# Mutating a nanobody against a Capnocytophaga antitoxin

The nanobody in this study covers a helical surface on a ribbon-helix-helix antitoxin protein from Capnocytophaga. One stretch of that surface presents basic residues next to aromatic and aliphatic ones, while another is rich in acidic side chains.

Target sequence: MLLEEEFEKALSLKEEPKSSLLMIDLVLLARSENISDKEIKATLRHLFVKYYEEGNNNNGESRDKADKIADLLDAIEYDRV

Starting nanobody: QVQLQESGGGLVQAGDSLRLSCTTSGSTFSINIMGWFRQAPGEEREFGASIMDDDGALYADSVKGRFTISRDNAKNTVYLQMNSLKAEDTAVYYCAAGRSIRSIFTDERDYWGQGTQVTVSS

Structure prediction before any mutation:
């Protein structure tokens, strides 16, 4: 499965809102390919922990990535995406 | 409005197992995630494991394969089964609960227990 890799590519983009919009587009694309919201959320939750732990080492970019993932997870949980 | 009570900590030998319990009481309407964090003396609190409403579980790399998180909704209790314990697992273990993954991973406005000490001697 390429979903984790695609999210990581989007998170590596420095330009906002392009990075955040691509993350949303990836959720919509994953759904169109019949990937369940459970699997999408599991992938995002795994990435959140990865970047959260990296951010604890004074890595501001990893903290920003974790925050974007958390925002997207909230949007999925509250049916805003 | 939510209270968390940890139990099951103690002094054990390396290689032993322990099971921690965290029982919730009060209004749990907005709780979507529960988890365990730990803090060794002189270190920052670190993530251990979490369980979501859909029973999805997440683990820190340092505990994968040794720790298992589970839930008994009838008892309002989350368990952390800790196997193959190492001296490095010595810490105060805190139960946490929150609305979202962000809420329990930050120190702001989430629910925490008082902690239970786990000491693993060699």
């Amino acid at each position: 499965m390429l979903l984790e890799e695609e999210f990581e590519k989007a998170l590596s983009l420095k330009e906002e809102p392009k990075s955040s919009l691509l993350m949303i587009d990836l959720v919509l694309l994953a759904r169109s390919e019949n990937i369940s919201d459970k699997e999408i959320k599991a992938t995002l939750r795994h990435l959140f922990v990865k970047y959260y732990e990296e951010g604890n080492n004074n890595n501001g970019e990893s903290r920003d990535k974790a925050d974007k993932i958390a925002d997207l997870l909230d949007a999925i949980e509250y049916d805003r995406v | 409005q939510v209270q968390l009570q940890e139990s099951g900590g103690g002094l054990v030998q390396a290689g032993d197992s322990l099971r921690l319990s965290c029982t919730t009481s009060g209004s749990t309407f907005s709780i979507n995630i529960m988890g365990w964090f730990r803090q060794a003396p002189g270190e920052e609190r670190e993530f251990g494991a979490s369980i979501m409403d859909d029973d999805g579980a997440l683990y820190a790399d340092s505990v994968k394969g040794r720790f298992t998180i589970s839930r008994d909704n009838a008892k309002n209790t989350v368990y952390l089964q800790m196997n193959s314990l190492k001296a490095e697992d010595t810490a105060v273990y805190y139960c946490a609960a929150g609305r979202s993954i962000r809420s329990i991973f930050t120190d702001e406005r989430d629910y925490w227990g008082q902690g239970t000490q786990v000491t693993v001697s060699s």

Numbering runs sequentially along each chain, with no antibody scheme. In the starting binder, framework F47 touches target V49, while M52, D54 and L58 of the CDR2 loop gather around target R45. In CDR3, I101 and F105 rest against target F48 and its neighbours, and R102 reaches the acidic stretch.

Each variant is made from, and compared with, the best design so far, called the baseline. All structures and outcomes here are computed predictions that have not been tested by experiment.

## N32S

Problem: What happens when asparagine in CDR1 becomes serine?

Solution: N32S leaves predicted binding about the same and is not kept. The asparagine only grazes target Y78, and serine makes no lasting contact.

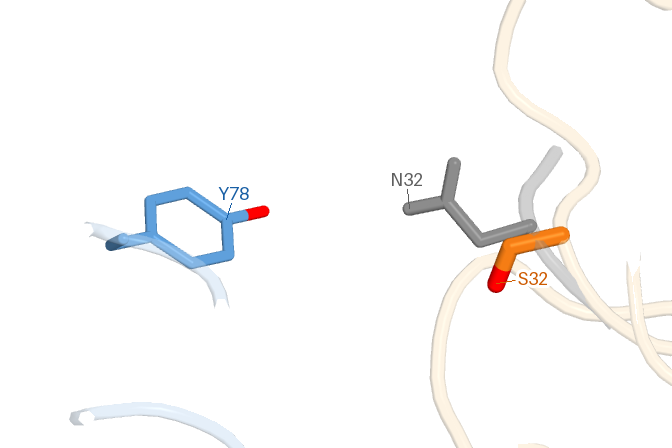
N32S near target Y78, with the old side chain gray, the new one orange and the target residue blue. In every panel, a dashed line is a polar contact in that particular model; some don't hold up in repeat predictions, and the text doesn't count them.

## R102G

Problem: How does glycine fare in place of this CDR3 arginine?

Solution: R102G is predicted to weaken binding. Arginine lies against target A70 and forms salt bridges with target D71 and D74. Glycine has no side chain to offer, and the model cannot place the variant reliably.

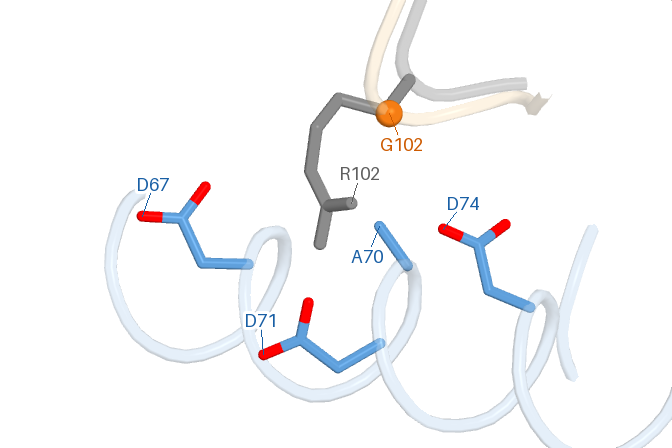
R102G with target D67, A70, D71 and D74.

## F105H

Problem: What does histidine do in place of this CDR3 phenylalanine?

Solution: F105H is less likely to bind, by the model. Phenylalanine nestles against target F48, V49 and Y52, with a backbone hydrogen bond to that tyrosine. Histidine leaves the pose uncertain, perhaps because a smaller, polar ring suits this greasy patch poorly.

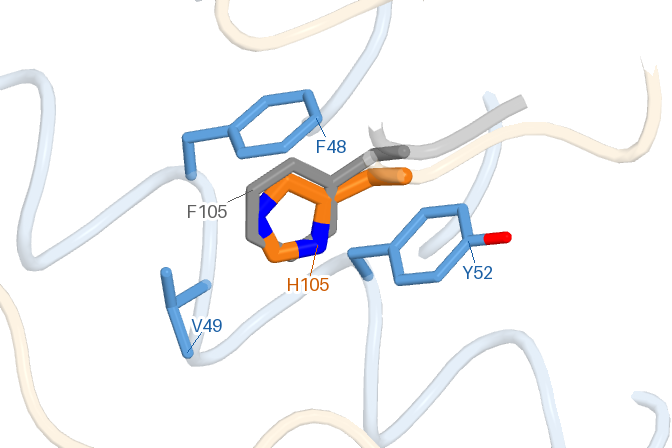
F105H with target F48, V49 and Y52.

## I101M

Problem: Does exchanging a branched CDR3 side chain for a flexible one matter?

Solution: I101M is predicted to bind about as well, so isoleucine stays. Methionine keeps the contacts with target R45 and F48 and adds L73, to no evident benefit.

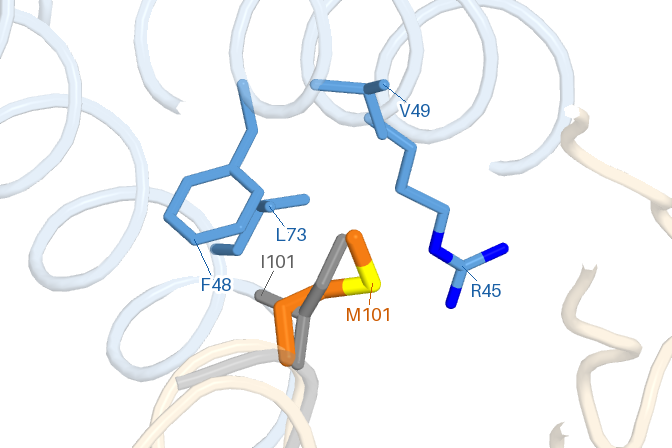
I101M with target R45, F48, V49 and L73.

## F105L

Problem: How does leucine, hydrophobic but ringless, fare at position 105?

Solution: F105L is expected to be a weaker binder. No dependable pose emerges, which suggests that hydrophobicity alone cannot reproduce phenylalanine's fit against target F48, V49 and Y52.

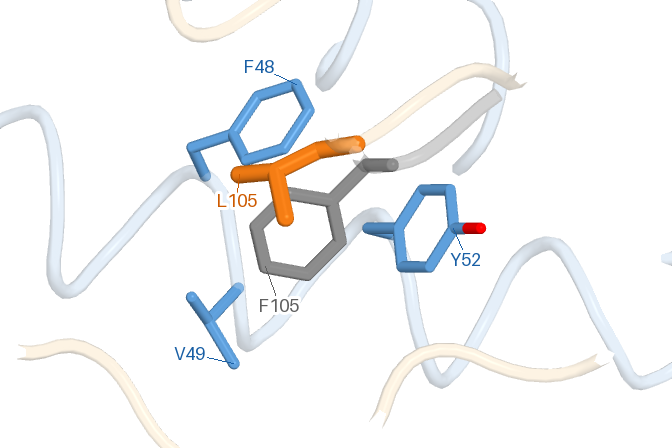
F105L beside target F48, V49 and Y52.

## L58R

Problem: What follows when this CDR2 leucine becomes arginine?

Solution: L58R is predicted to impair binding. Leucine rests on target R45 and V49, whereas the variant has no trustworthy placement. A positive charge beside the target's arginine may be repelled.

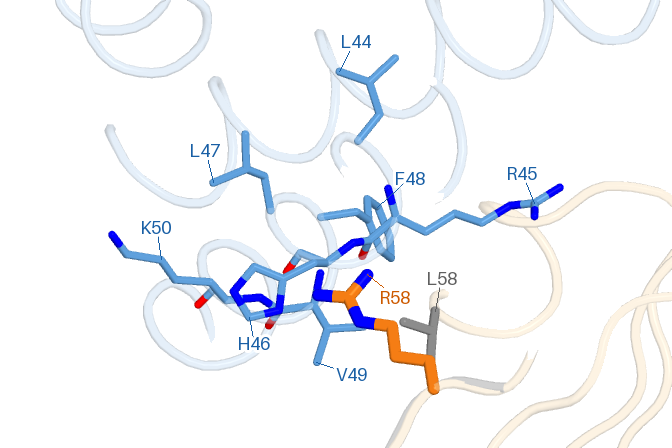
L58R laid onto the baseline's pose, near target R45, H46, V49 and their neighbours.

## F105G

Problem: What is the effect of glycine at position 105?

Solution: Predicted binding weakens with F105G. The ring that covers target F48, V49 and Y52 is gone, and the model no longer settles on a convincing complex.

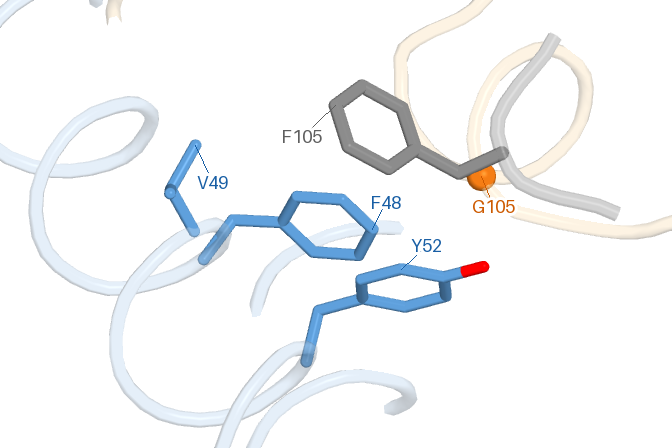
F105G next to target F48, V49 and Y52.

## R102M

Problem: How does methionine, long but neutral, do at position 102?

Solution: R102M is predicted to bind more weakly, and its pose is doubtful. Methionine could in principle lie against target A70, but it cannot form arginine's salt bridges to D71 and D74, so the charge probably matters.

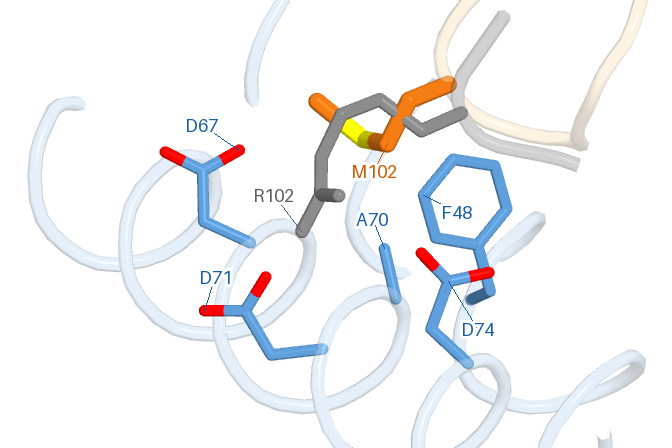
R102M with target F48, D67, A70, D71 and D74.

## R102I

Problem: What about branched isoleucine at position 102?

Solution: By the model, R102I is less likely to bind. The placement is again unreliable, consistent with target D71 and D74 losing their positive partner.

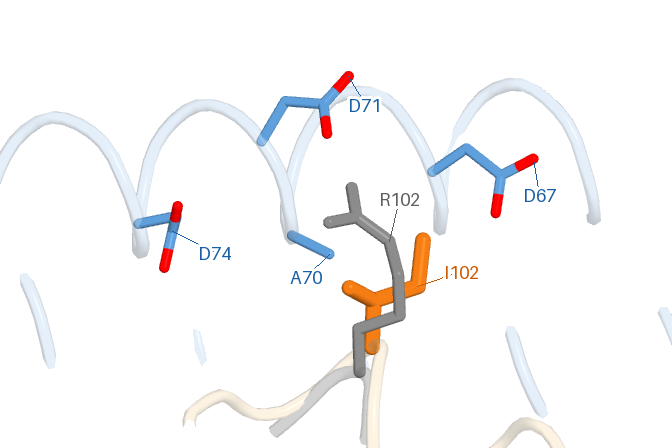
R102I beside target D67, A70, D71 and D74.

## F105W

Problem: What does a larger aromatic side chain do at position 105?

Solution: F105W is predicted to impair binding. The model cannot position it with confidence, so tryptophan may be too bulky for phenylalanine's place against target F48, V49 and Y52.

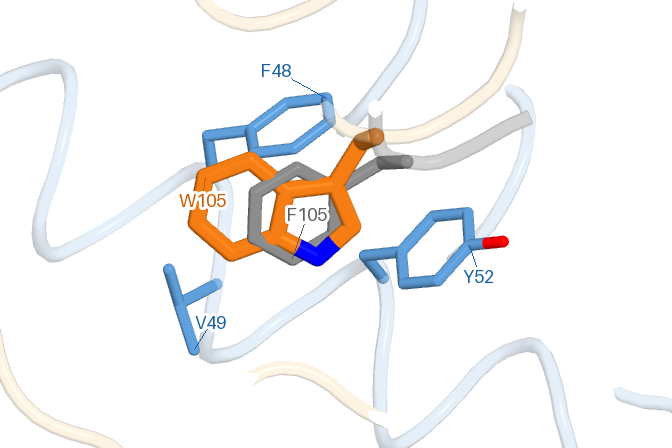
F105W with target F48, V49 and Y52.

## M52F

Problem: What follows when this CDR2 methionine becomes phenylalanine?

Solution: M52F is predicted to strengthen binding and becomes the baseline. Both side chains lie against target R45, but a flat, rigid ring may suit arginine's planar charged group better. Binder D54 also gains a salt bridge to target K41.

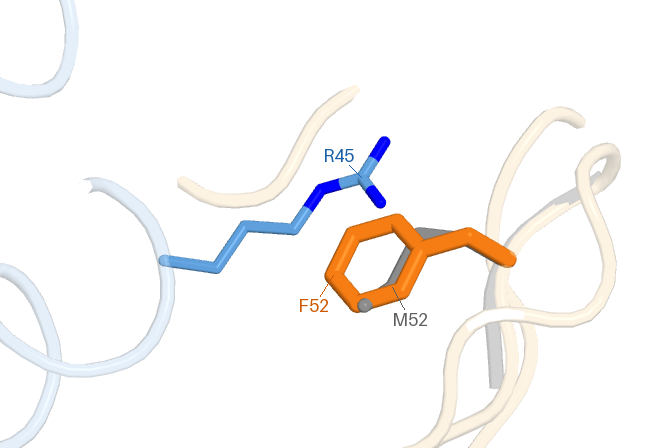
M52F beside target R45.

## S30G

Problem: How does glycine fare in place of this CDR1 serine?

Solution: S30G makes no appreciable difference to predicted binding and is set aside. Neither residue stays in touch with the target.

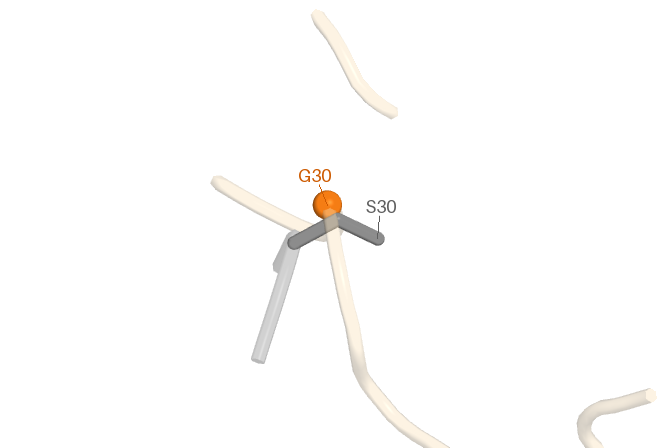
S30G, with no target residue close enough to draw.

## R99S

Problem: What happens when the CDR3 arginine at position 99 becomes serine?

Solution: R99S is expected to bind much like the baseline, so arginine remains. It has no stable target contact to lose here, and serine merely brushes target Y78.

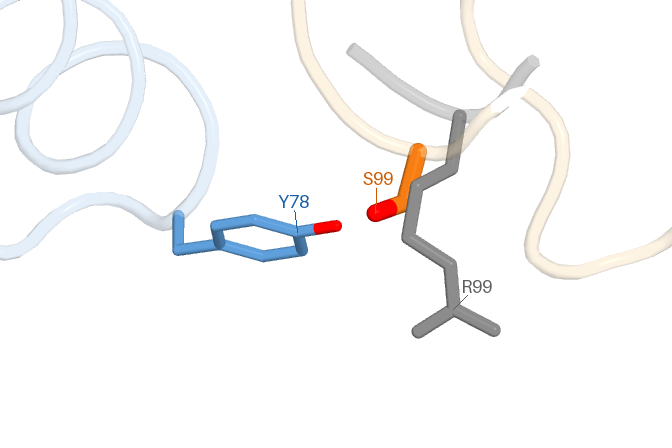
R99S near target Y78.

## D54W

Problem: What does tryptophan do in place of this CDR2 aspartate?

Solution: D54W is predicted to bind more weakly. Salt bridges to target K41 and R45 give way to packing against R45 and F48, and the nanobody shifts. Binder F52 moves from target R45 to F48, binder L58 trades target R45 for Y52, and binder F47 leaves target V49. Binder D53 picks up a salt bridge to target R45, apparently too little to compensate.

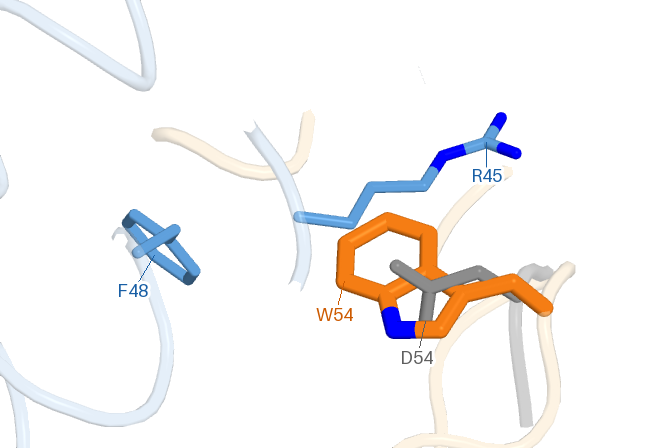
D54W with target R45 and F48, the old binder laid onto the new pose.

## T28I

Problem: Does replacing a CDR1 threonine with isoleucine matter?

Solution: Predicted binding holds level with T28I, which is not kept. Neither side chain engages the target consistently.

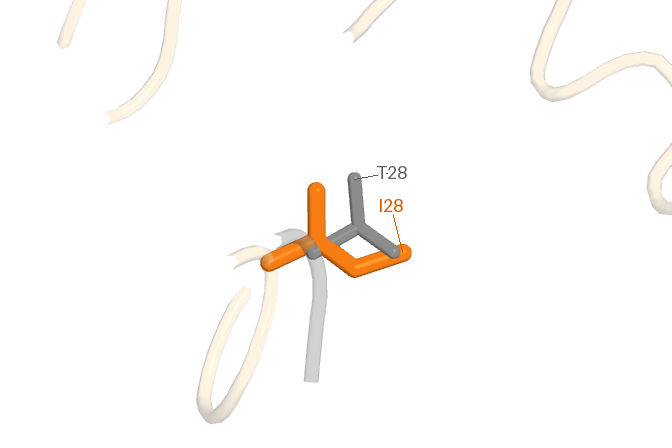
T28I, with no target residue near enough to show.

## F105K

Problem: How does lysine fare at position 105?

Solution: F105K is expected to be a weaker binder. Lysine retains contact with target Y52 but loses F48, V49 and the backbone hydrogen bond. Binder I104 now leans on target F48 and Y52, while binder D61 comes close to the similarly negative target E53, which may add to the cost.

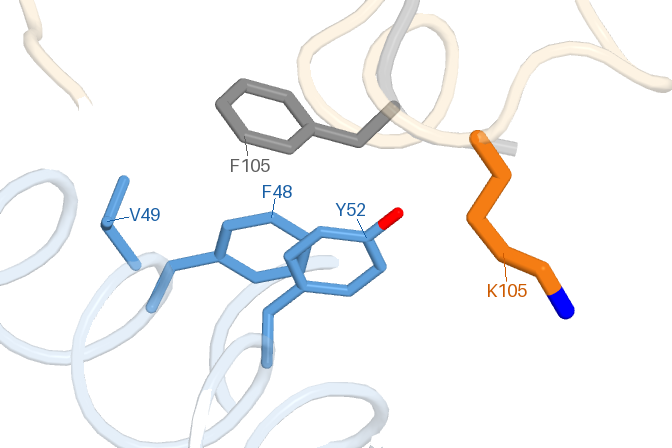
F105K near target F48, V49 and Y52.

## G56D

Problem: What happens when this CDR2 glycine becomes aspartate?

Solution: G56D is predicted to bind more tightly and joins M52F in the baseline. Where glycine has no lasting contact, aspartate sits against target A42 and forms a salt bridge with target R45. That seems to outweigh the loss of the bridge between binder D54 and target K41.

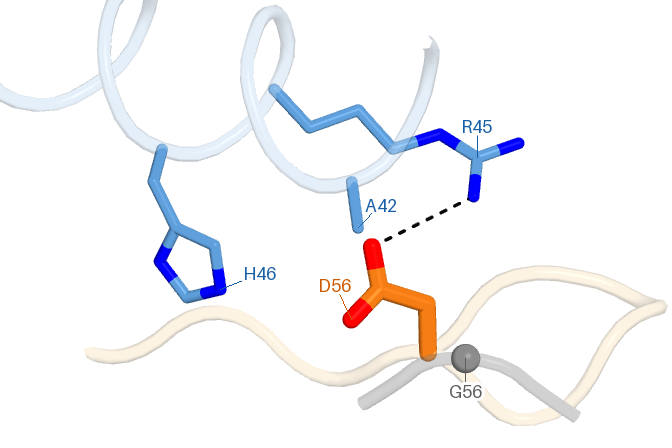
G56D with target A42, R45 and H46.

## S100V

Problem: How does valine do in place of this CDR3 serine?

Solution: S100V is predicted to improve binding and is carried forward. Serine hardly reaches target D74, whereas valine presses against D74, E77 and Y78. Binder N32 gains a hydrogen bond to target E77, and binder R99 gains a salt bridge to that glutamate and contact with target Y78. Valine's extra bulk may help seat this edge of the interface.

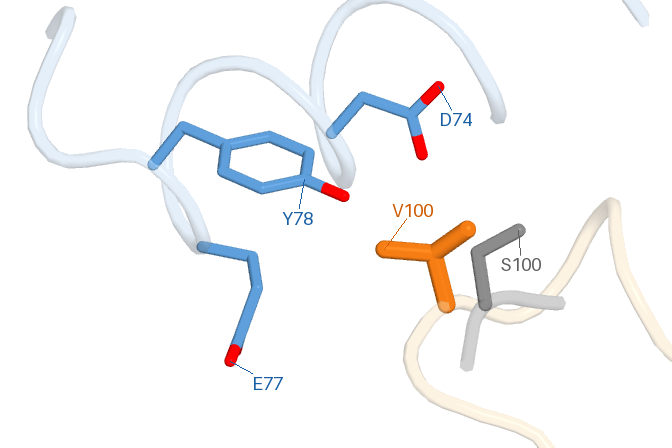
S100V with target D74, E77 and Y78.

## D53S

Problem: What is the effect of serine in place of this CDR2 aspartate?

Solution: D53S leaves expected binding essentially unchanged and is not adopted. Neither residue holds a target contact. Binder I101 loses touch with target A70 and L73, at no apparent cost.

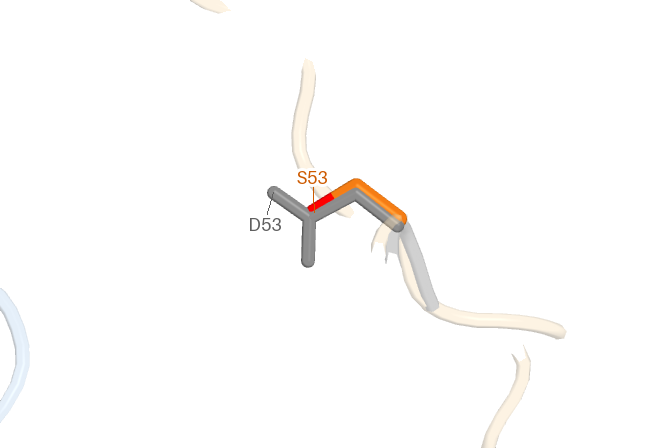
D53S, with no target residue within drawing range.

## M52F+G56D+S100V

The best design carries M52F+G56D+S100V. It is predicted to bind far better than the starting nanobody, although the model is only moderately confident of its interface.

Final nanobody: QVQLQESGGGLVQAGDSLRLSCTTSGSTFSINIMGWFRQAPGEEREFGASIFDDDDALYADSVKGRFTISRDNAKNTVYLQMNSLKAEDTAVYYCAAGRVIRSIFTDERDYWGQGTQVTVSS

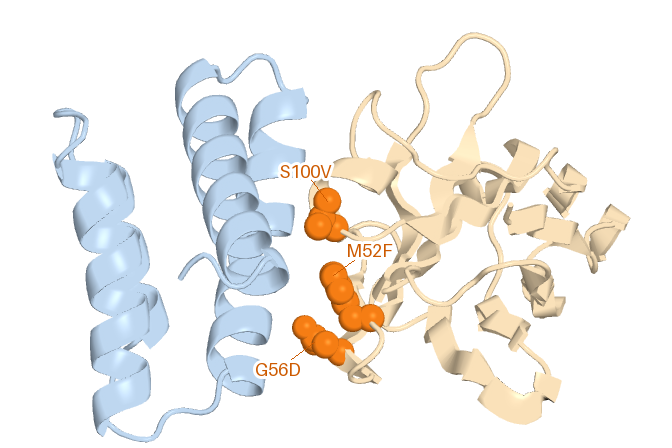
The final complex, with the target pale blue, the binder pale orange and the M52F+G56D+S100V side chains as orange spheres.

## What this target wants from a binder

The predictions favor keeping two CDR3 anchors. F105 covers target F48, V49 and Y52, and every replacement tried, whether smaller, larger or charged, does worse. R102 pairs with target D71 and D74, and none of the neutral substitutes matches it.

Around target R45, the model prefers a mix of packing and negative charge from CDR2: aromatic F52, hydrophobic L58, and aspartates at 54 and 56. Near target E77 and Y78, it favors valine over serine at binder position 100, which brings N32 and R99 into contact. Mutations at those two positions look neutral, but both precede S100V. Binder position 101 accepts either isoleucine or methionine.

The predictions argue against altering either anchor, putting arginine at position 58, or trading D54 for tryptophan. The mutations at binder positions 28, 30 and 53, which lack stable target contacts, offer no predicted gain.